Designing a minibinder against NAD(P)H-hydrate epimerase

An aspartate on a strand, with a histidine and a glutamate nearby, marks our site on the NAD(P)H-hydrate epimerase from Demequina. Facing it is a helical binder of 92 residues. Every structure and outcome here is computed, and none is measured.

Target sequence: MTDDTEVPIPSAALPAPLTIAQIKEAELVALSRAPEDVLMDRAARAVARVVREELVAAGQLVPNAHVVILAGSGRNGGDALLAGALLAQDGADVTAVEVSTSAHARGKELFDAAGGVLLNAIAESGLRAADAEVKTADLVIDGIAGLGGTAGLRAPADHLVSVIPSSAVIVSVDLPSGLDADSGEVTGTHVTANVTVAFTAPSWCLVTAPASGAAGRIVVADVGVDVV

Starting binder: MRRFRVIDRADRAIERLYDEFTEEERELIDAIYDWLENGDTRLIEALRERPGDEDVELARLFIESGDRNAARALLRRILRKLRRRLERRRRR

Co-folded model of the target and the binder:
């Protein structure tokens, strides 16, 4: 018998999408009130929580899970490194790869202190080691580029993304890297995530074709940034 | 009680399953952890006695060249392979 009792259980709705400019303005206000380190620590905890949930859902135990971070030089890479430090403290085998210039200094320091292994893929030995690590990852954290990114990934990041095994879970911080955050253009090499952890609100590109096709499941984390 | 020091544990299952590894595997595990914890170069001799493993050869080369982080990555990878190999044996 079909009646009112068949109404689907309501799911949590995503917050209303914002433009990149709106998200950045809200973040600037938050930074006038709290240190960047505080906001980054909150972001890192959210990313680590999602990673732990995804590892468990994939049938992995967090201790001894092999997690690889692809870290750019900006705050996005720093958030990923701090999440990696938390995961290493949980007993995961975490390797972070600097895919461009040097990653966020505090992020690197805490990641190393937690027992993470840091590689620089610009150097030949670092790239060879990074390639081997990515090819056997259980999960990859995409911390290459966030809301300030443009379309297309450059070497060596494009290569390292291309060798992620299909069995690995991909978690993007903020936005799948290689997408144009403003236009949503999907040209060139980019990450296709299983999960994207957005902060505060999803950007329009995460919910609008064509870029939405790369976002996977969207998780919006509250990092203490007020919108409106 | 922990068999290996905490600071550079690469794979917690290795510690739990240590006695189930072969003597040859345990010798390699011990040498790897000694290097990870103490930086001792005696690992080079242990790695040289295991020809034909690409990861072993690469780890040795990184150790000899002083590329400590690349060496750590490869040594942790070797430990993961040993653990996974043991787990496959246990399922038979």
């Amino acid at each position: 018998m079909t009646d009112d009792t068949e109404v689907p259980i309501p799911s949590a709705a995503l917050p209303a999408p914002l433009t990149i400019a709106q998200i950045k303005e809200a973040e600037l206000v938050a930074l006038s009130r709290a240190p960047e380190d505080v906001l980054m620590d909150r972001a890192a905890r959210a990313v680590a929580r999602v990673v732990r949930e995804e590892l468990v859902a994939a049938g992995q135990l967090v201790p001894n899970a092999h997690v690889v971070i692809l870290a750019g030089s900006g705050r996005n890479g720093g958030d990923a490194l701090l999440a990696g430090a938390l995961l290493a403290q949980d007993g995961a085998d975490v390797t972070a790869v600097e895919v461009s210039t040097s990653a966020h200094a505090r992020g690197k320091e805490l990641f190393d202190a937690a027992g993470g292994v840091l590689l620089n893929a610009i150097a030949e030995s670092g790239l060879r080691a990074a390639d081997a690590e990515v090819k056997t990852a259980d999960l990859v954290i995409d911390g290459i580029a966030g809301l300030g990114g443009t379309a297309g990934l450059r070497a060596p990041a494009d290569h390292l993304v291309s060798v992620i095994p299909s069995s690995a879970v991909i978690v993007s911080v903020d936005l799948p890297s290689g997408l144009d955050a403003d236009s949503g253009e999907v040209t060139g090499t980019h990450v296709t995530a299983n999960v994207t952890v957005a902060f505060t609100a999803p950007s329009w590109c995460l919910v609008t074709a064509p870029a939405s096709g790369a976002a996977g499941r969207i998780v919006v984390a509250d990092v203490g940034v007020d919108v409106v | 009680m922990r068999r290996f020091r905490v600071i550079d544990r690469a794979d917690r299952a290795i510690e739990r399953l240590y006695d189930e590894f072969t003597e040859e595997e345990r010798e390699l595990i011990d040498a790897i952890y000694d290097w990870l914890e103490n930086g001792d170069t005696r690992l080079i001799e242990a790695l040289r006695e295991r020809p034909g493993d690409e990861d072993v050869e690469l780890a040795r080369l990184f150790i000899e060249s002083g590329d400590r982080n690349a060496a750590r990555a490869l040594l942790r990878r070797i430990l993961r392979k040993l653990r996974r190999r043991l787990e496959r044996r246990r399922r038979r």

Each mutant is made from the current lead, the best design so far, and compared with it.

Problem: Would a mutant with A13H in helix 1 and N69F and R77T in helix 5 beat the starting binder?

Solution: Probably not; it is predicted to fall far short. Binder A13 only grazes target N64, but N69 and R77 hydrogen-bond to the target backbone at L118 and A132. A phenylalanine side chain cannot make such a bond, and threonine may be too short. The mutant has no reliable placement, so these reasons are inferences.

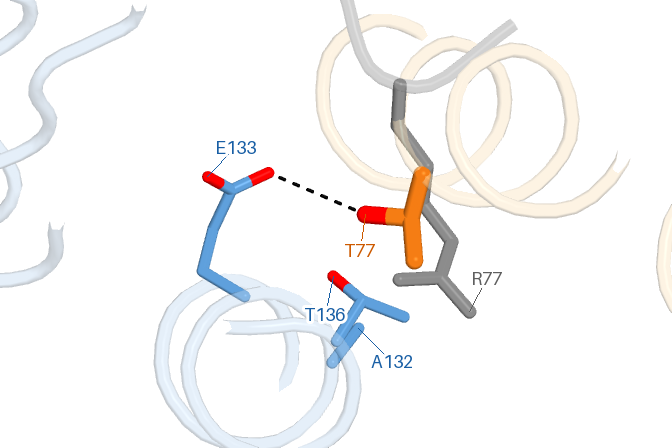
R77T, with the old side chain in gray, the new in orange, and target A132, E133 and T136 in blue. Only one of the repeated predictions is pictured each time, with dashes for its possible hydrogen bonds; the text follows the consensus of the predictions, so the two can differ.

Problem: Do R12E in helix 1 and R72K and R76M in helix 5 raise, lower or preserve binding?

Solution: They lower predicted binding sharply, leaving no dependable complex. Binder R12 has no lasting contact, while R72 and R76 rest against target V117. R76 also donates a hydrogen bond to the backbone of target G115, which methionine's side chain cannot do, a plausible part of the loss.

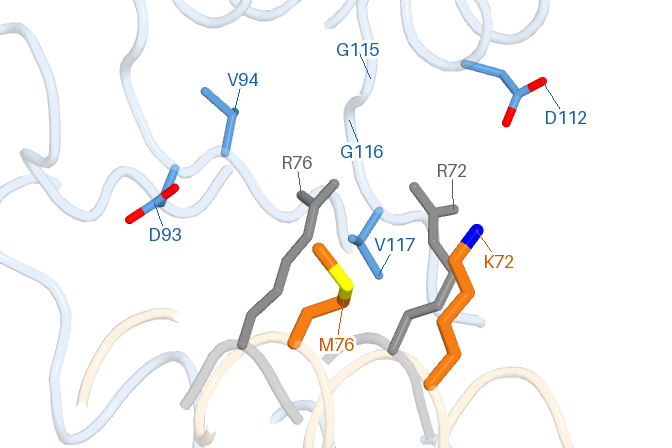
R76M and R72K beside target D93, G115 and V117.

Problem: Is loop replacement D67Q, with A73Y and R84K in helix 5, favourable or unfavourable?

Solution: Strongly unfavourable, by prediction. In the current lead, D67 hydrogen-bonds to target S125, A73 tucks against target L119 and E133, and R84 pairs with target D138. The mutant's position is uncertain, but tyrosine may overcrowd the space that alanine fits.

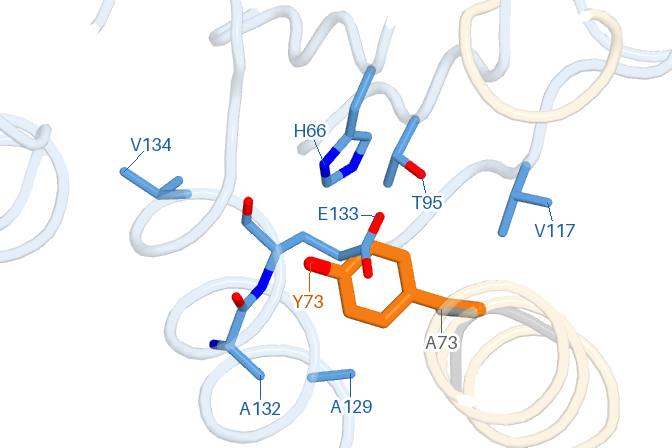
A73Y overlaid on the earlier complex, near target V117, A129 and E133.

Problem: How would A73L, R77S and R80W, all in helix 5, change the interaction?

Solution: They are expected to weaken it greatly, and no convincing fit emerges. Binder R80 lies against target H66 and forms salt bridges with target D93 and E133, which neutral tryptophan cannot replace. Extra bulk at 73 and shorter reach at 77 may also contribute.

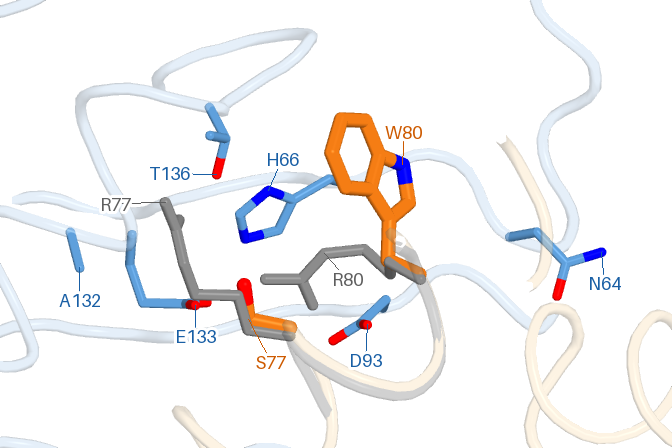
R80W and R77S overlaid on the earlier complex, near target H66, D93 and E133.

Problem: How do E49R in helix 3 and R77Q in helix 5 alter the interaction?

Solution: The predicted interaction is enhanced, and this mutant becomes the current lead. Binder Q77 keeps arginine's contacts with target A132 and adds packing and a hydrogen bond to target E133. Its amide seems well suited there, though E49R, which has no stable contact before or after, may share the credit.

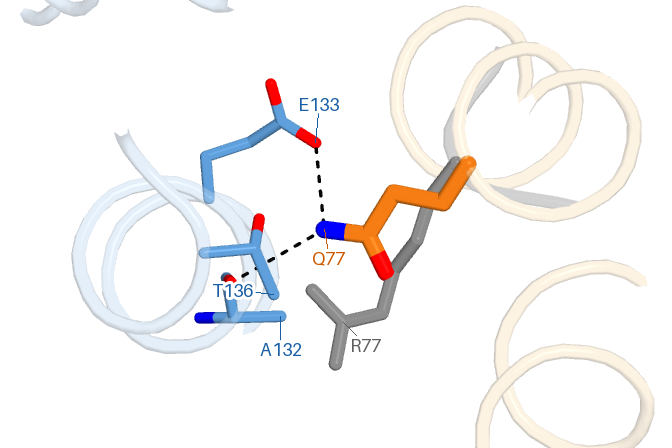
R77Q beside target A132, E133 and T136.

Problem: Would A10M in helix 1, L58V in helix 4 and N69E in helix 5 beat the current lead?

Solution: Probably not; computed binding is far poorer, with no settled arrangement. Binder A10 and L58 only brush target N64 and R128, respectively. N69 bonds to the backbone of target L118, and glutamate, lacking asparagine's hydrogen-bond donor, may forfeit that link.

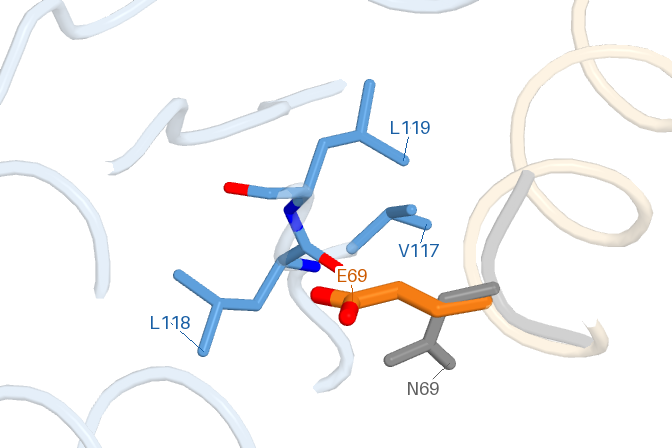
N69E overlaid on the earlier complex, near target V117, L118 and L119.

Problem: Do R9M in helix 1, F62Y in helix 4 and R83P in helix 5 raise, lower or preserve binding?

Solution: They lower it steeply in the prediction. The current lead sets R9 against target P63 and G91, F62 against target S125, and R83 against target N64. The new contacts cannot be trusted, but proline tends to break helices and may distort helix 5.

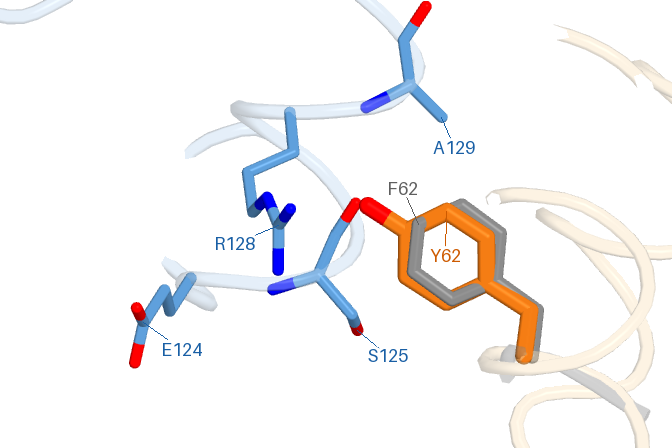
F62Y overlaid on the earlier complex, near target S125, R128 and A129.

Problem: Are R72V, A73Y and R76Q in helix 5 favourable or unfavourable?

Solution: They are predicted to be very unfavourable, and the binder finds no clear seat. Both original arginines touch target V117, and the current lead's R76 also binds target D93 and the G115 backbone. Glutamine gives up the charge that pairs with D93, and tyrosine may again be too large.

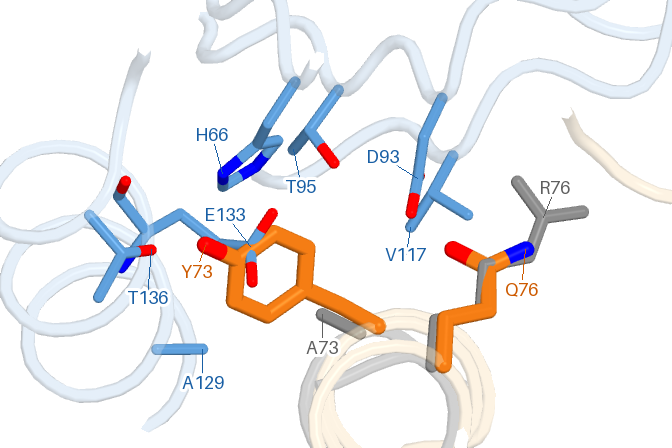
A73Y and R76Q overlaid on the earlier complex, near target D93, V117 and E133.

Problem: How would R2K in a loop, E37D in helix 2 and D55A in helix 4 change the interaction?

Solution: They would strengthen it greatly, as modelled, and all three enter the current lead. None of these positions holds a steady target contact before or after. Elsewhere, binder L58 gains packing against target R128, and L61 against target S125 and R128, while binder L74 leaves target A129 and Q77 loses its bond to target A132. Helix 4 may settle differently, but the contacts do not reveal why.

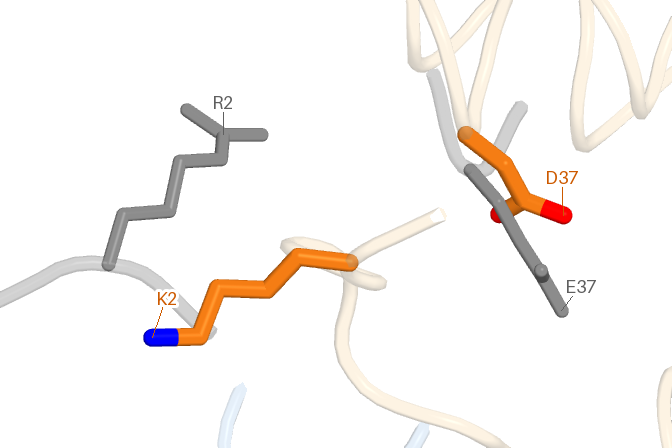
R2K and E37D, with the old binder overlaid on the new complex and no target residue close enough to draw.

Problem: How do R76Y, Q77V and R80S in helix 5 alter the interaction?

Solution: The computed interaction is severely diminished, with no credible placement. The original trio supplies salt bridges to target D93 and E133 and a hydrogen bond to E133. Three uncharged replacements probably leave those acids poorly partnered.

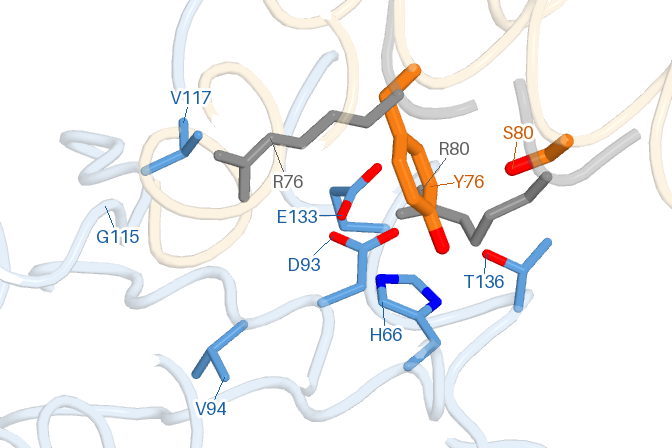
R76Y and R80S overlaid on the earlier complex, near target H66, D93 and E133.

Problem: Would R9K in helix 1 with R80E in helix 5 beat the current lead?

Solution: Probably not; it is expected to trail badly. Binder R9 now only skims target G91, whereas R80 bridges target D93 and E133. The mutant's geometry is unresolved, but glutamate would presumably repel both acids.

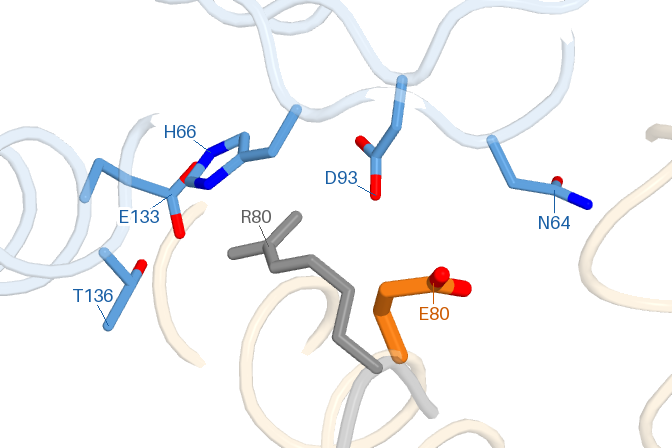
R80E overlaid on the earlier complex, near target H66, D93 and E133.

Problem: Does R80E, paired instead with L58F in helix 4, raise, lower or preserve binding?

Solution: It lowers modelled binding drastically, again without a reliable fit. Phenylalanine may disturb leucine's contact with target R128. The charge reversal is the common suspect in these two mutants, although neither tests it alone.

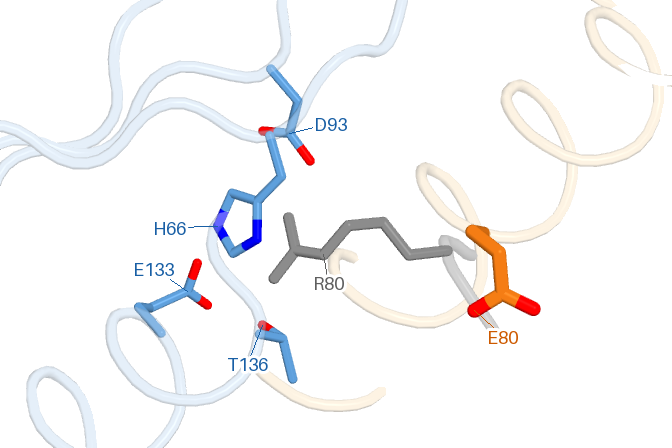
R80E beside target H66, D93, E133 and T136.

Problem: Are R72L, R80K and R83Q in helix 5 favourable or unfavourable?

Solution: The prediction is heavily unfavourable. Binder K80 still meets target H66 and D93 but loses the salt bridge to E133, suggesting that lysine's single amine cannot span both acids as arginine's broad tip does. Q83 loses arginine's hydrogen bond to target N64, and L72 loses faint contacts with target G116 and V117. A new bond from binder Q77 to target T136 apparently cannot compensate.

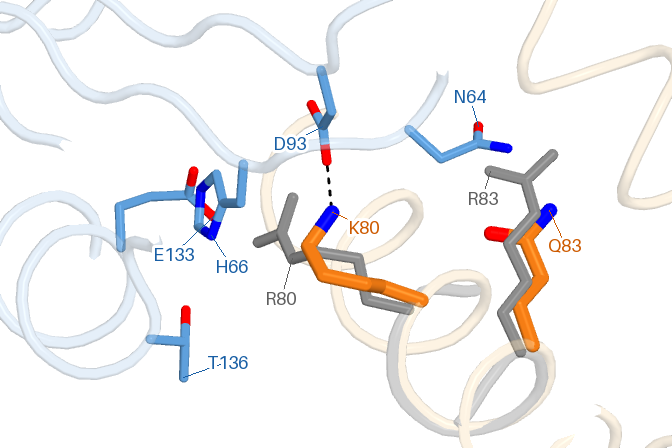
R80K and R83Q beside target N64, H66, D93 and E133.

Problem: How would R9M in helix 1, with F62W and S65E in helix 4, change the interaction?

Solution: They are predicted to weaken it. Binder W62 keeps phenylalanine's packing against target S125 and A129 and adds a hydrogen bond to the S125 backbone. E65, like serine, just grazes target S125, and M9 loses a slight touch on target G91. These contacts do not readily explain the decline.

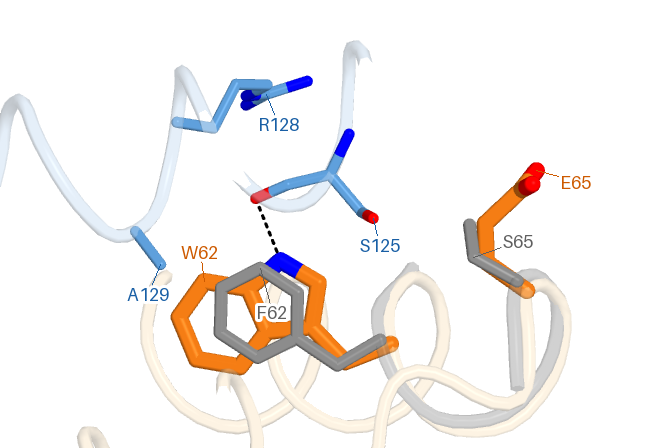
F62W and S65E beside target S125, R128 and A129.

Problem: How do L58M in helix 4 and Q77L and R80Q in helix 5 alter the interaction?

Solution: The predicted interaction is greatly diminished, and the binder's position is doubtful. Leucine cannot reproduce Q77's hydrogen bond to target E133, nor glutamine R80's salt bridges. Those losses probably matter, and methionine may also fit differently against target R128.

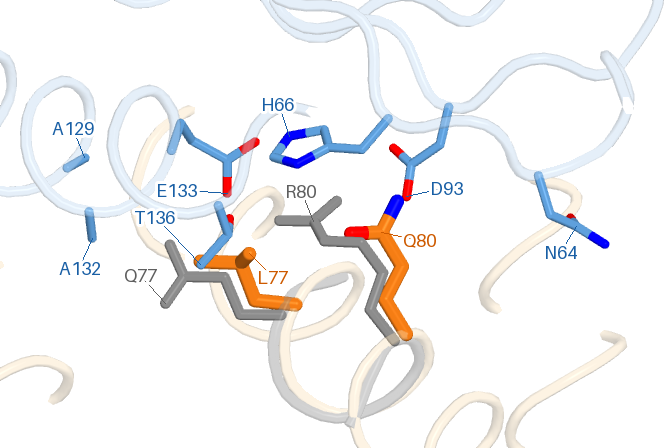
R80Q and Q77L overlaid on the earlier complex, near target H66, D93 and E133.

The best design overall carries R2K, E37D, E49R, D55A and R77Q. It has a confidently modelled interface and is predicted to bind far better than the start.

Final binder: MKRFRVIDRADRAIERLYDEFTEEERELIDAIYDWLDNGDTRLIEALRRRPGDEAVELARLFIESGDRNAARALLRQILRKLRRRLERRRRR

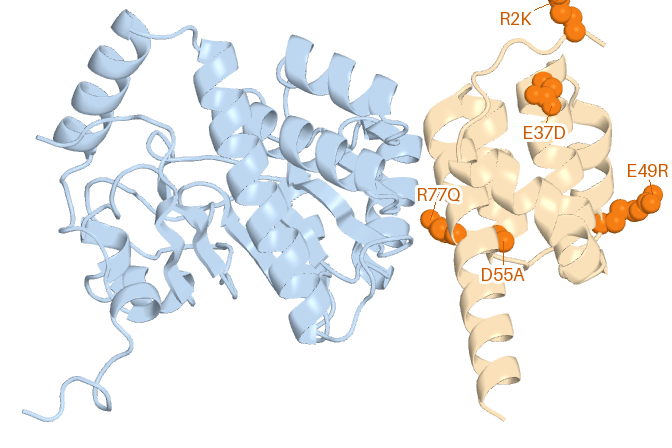
The whole final complex, with the target pale blue, the binder pale orange, and side chains that differ from the start as orange spheres.

What, then, does this target want? The predictions favour arginines along binder helix 5: R80 spanning target D93 and E133, R76 reaching D93 and the G115 backbone, and R83 bonding to N64. They favour amides at binder 69 and 77, for the target's L118 backbone and E133, and a small residue at 73. Alongside, binder D67 bonds to target S125 and G126, while hydrophobic L58, L61 and F62 cover the target helix at S125, R128 and A129.

The predictions discourage replacing R76 or R80, even with lysine at 80, adding bulk at 73, or putting proline in helix 5, though each warning rests on combined replacements. They also suggest that positions away from the interface deserve attention, since changes there can improve predicted binding without touching the target.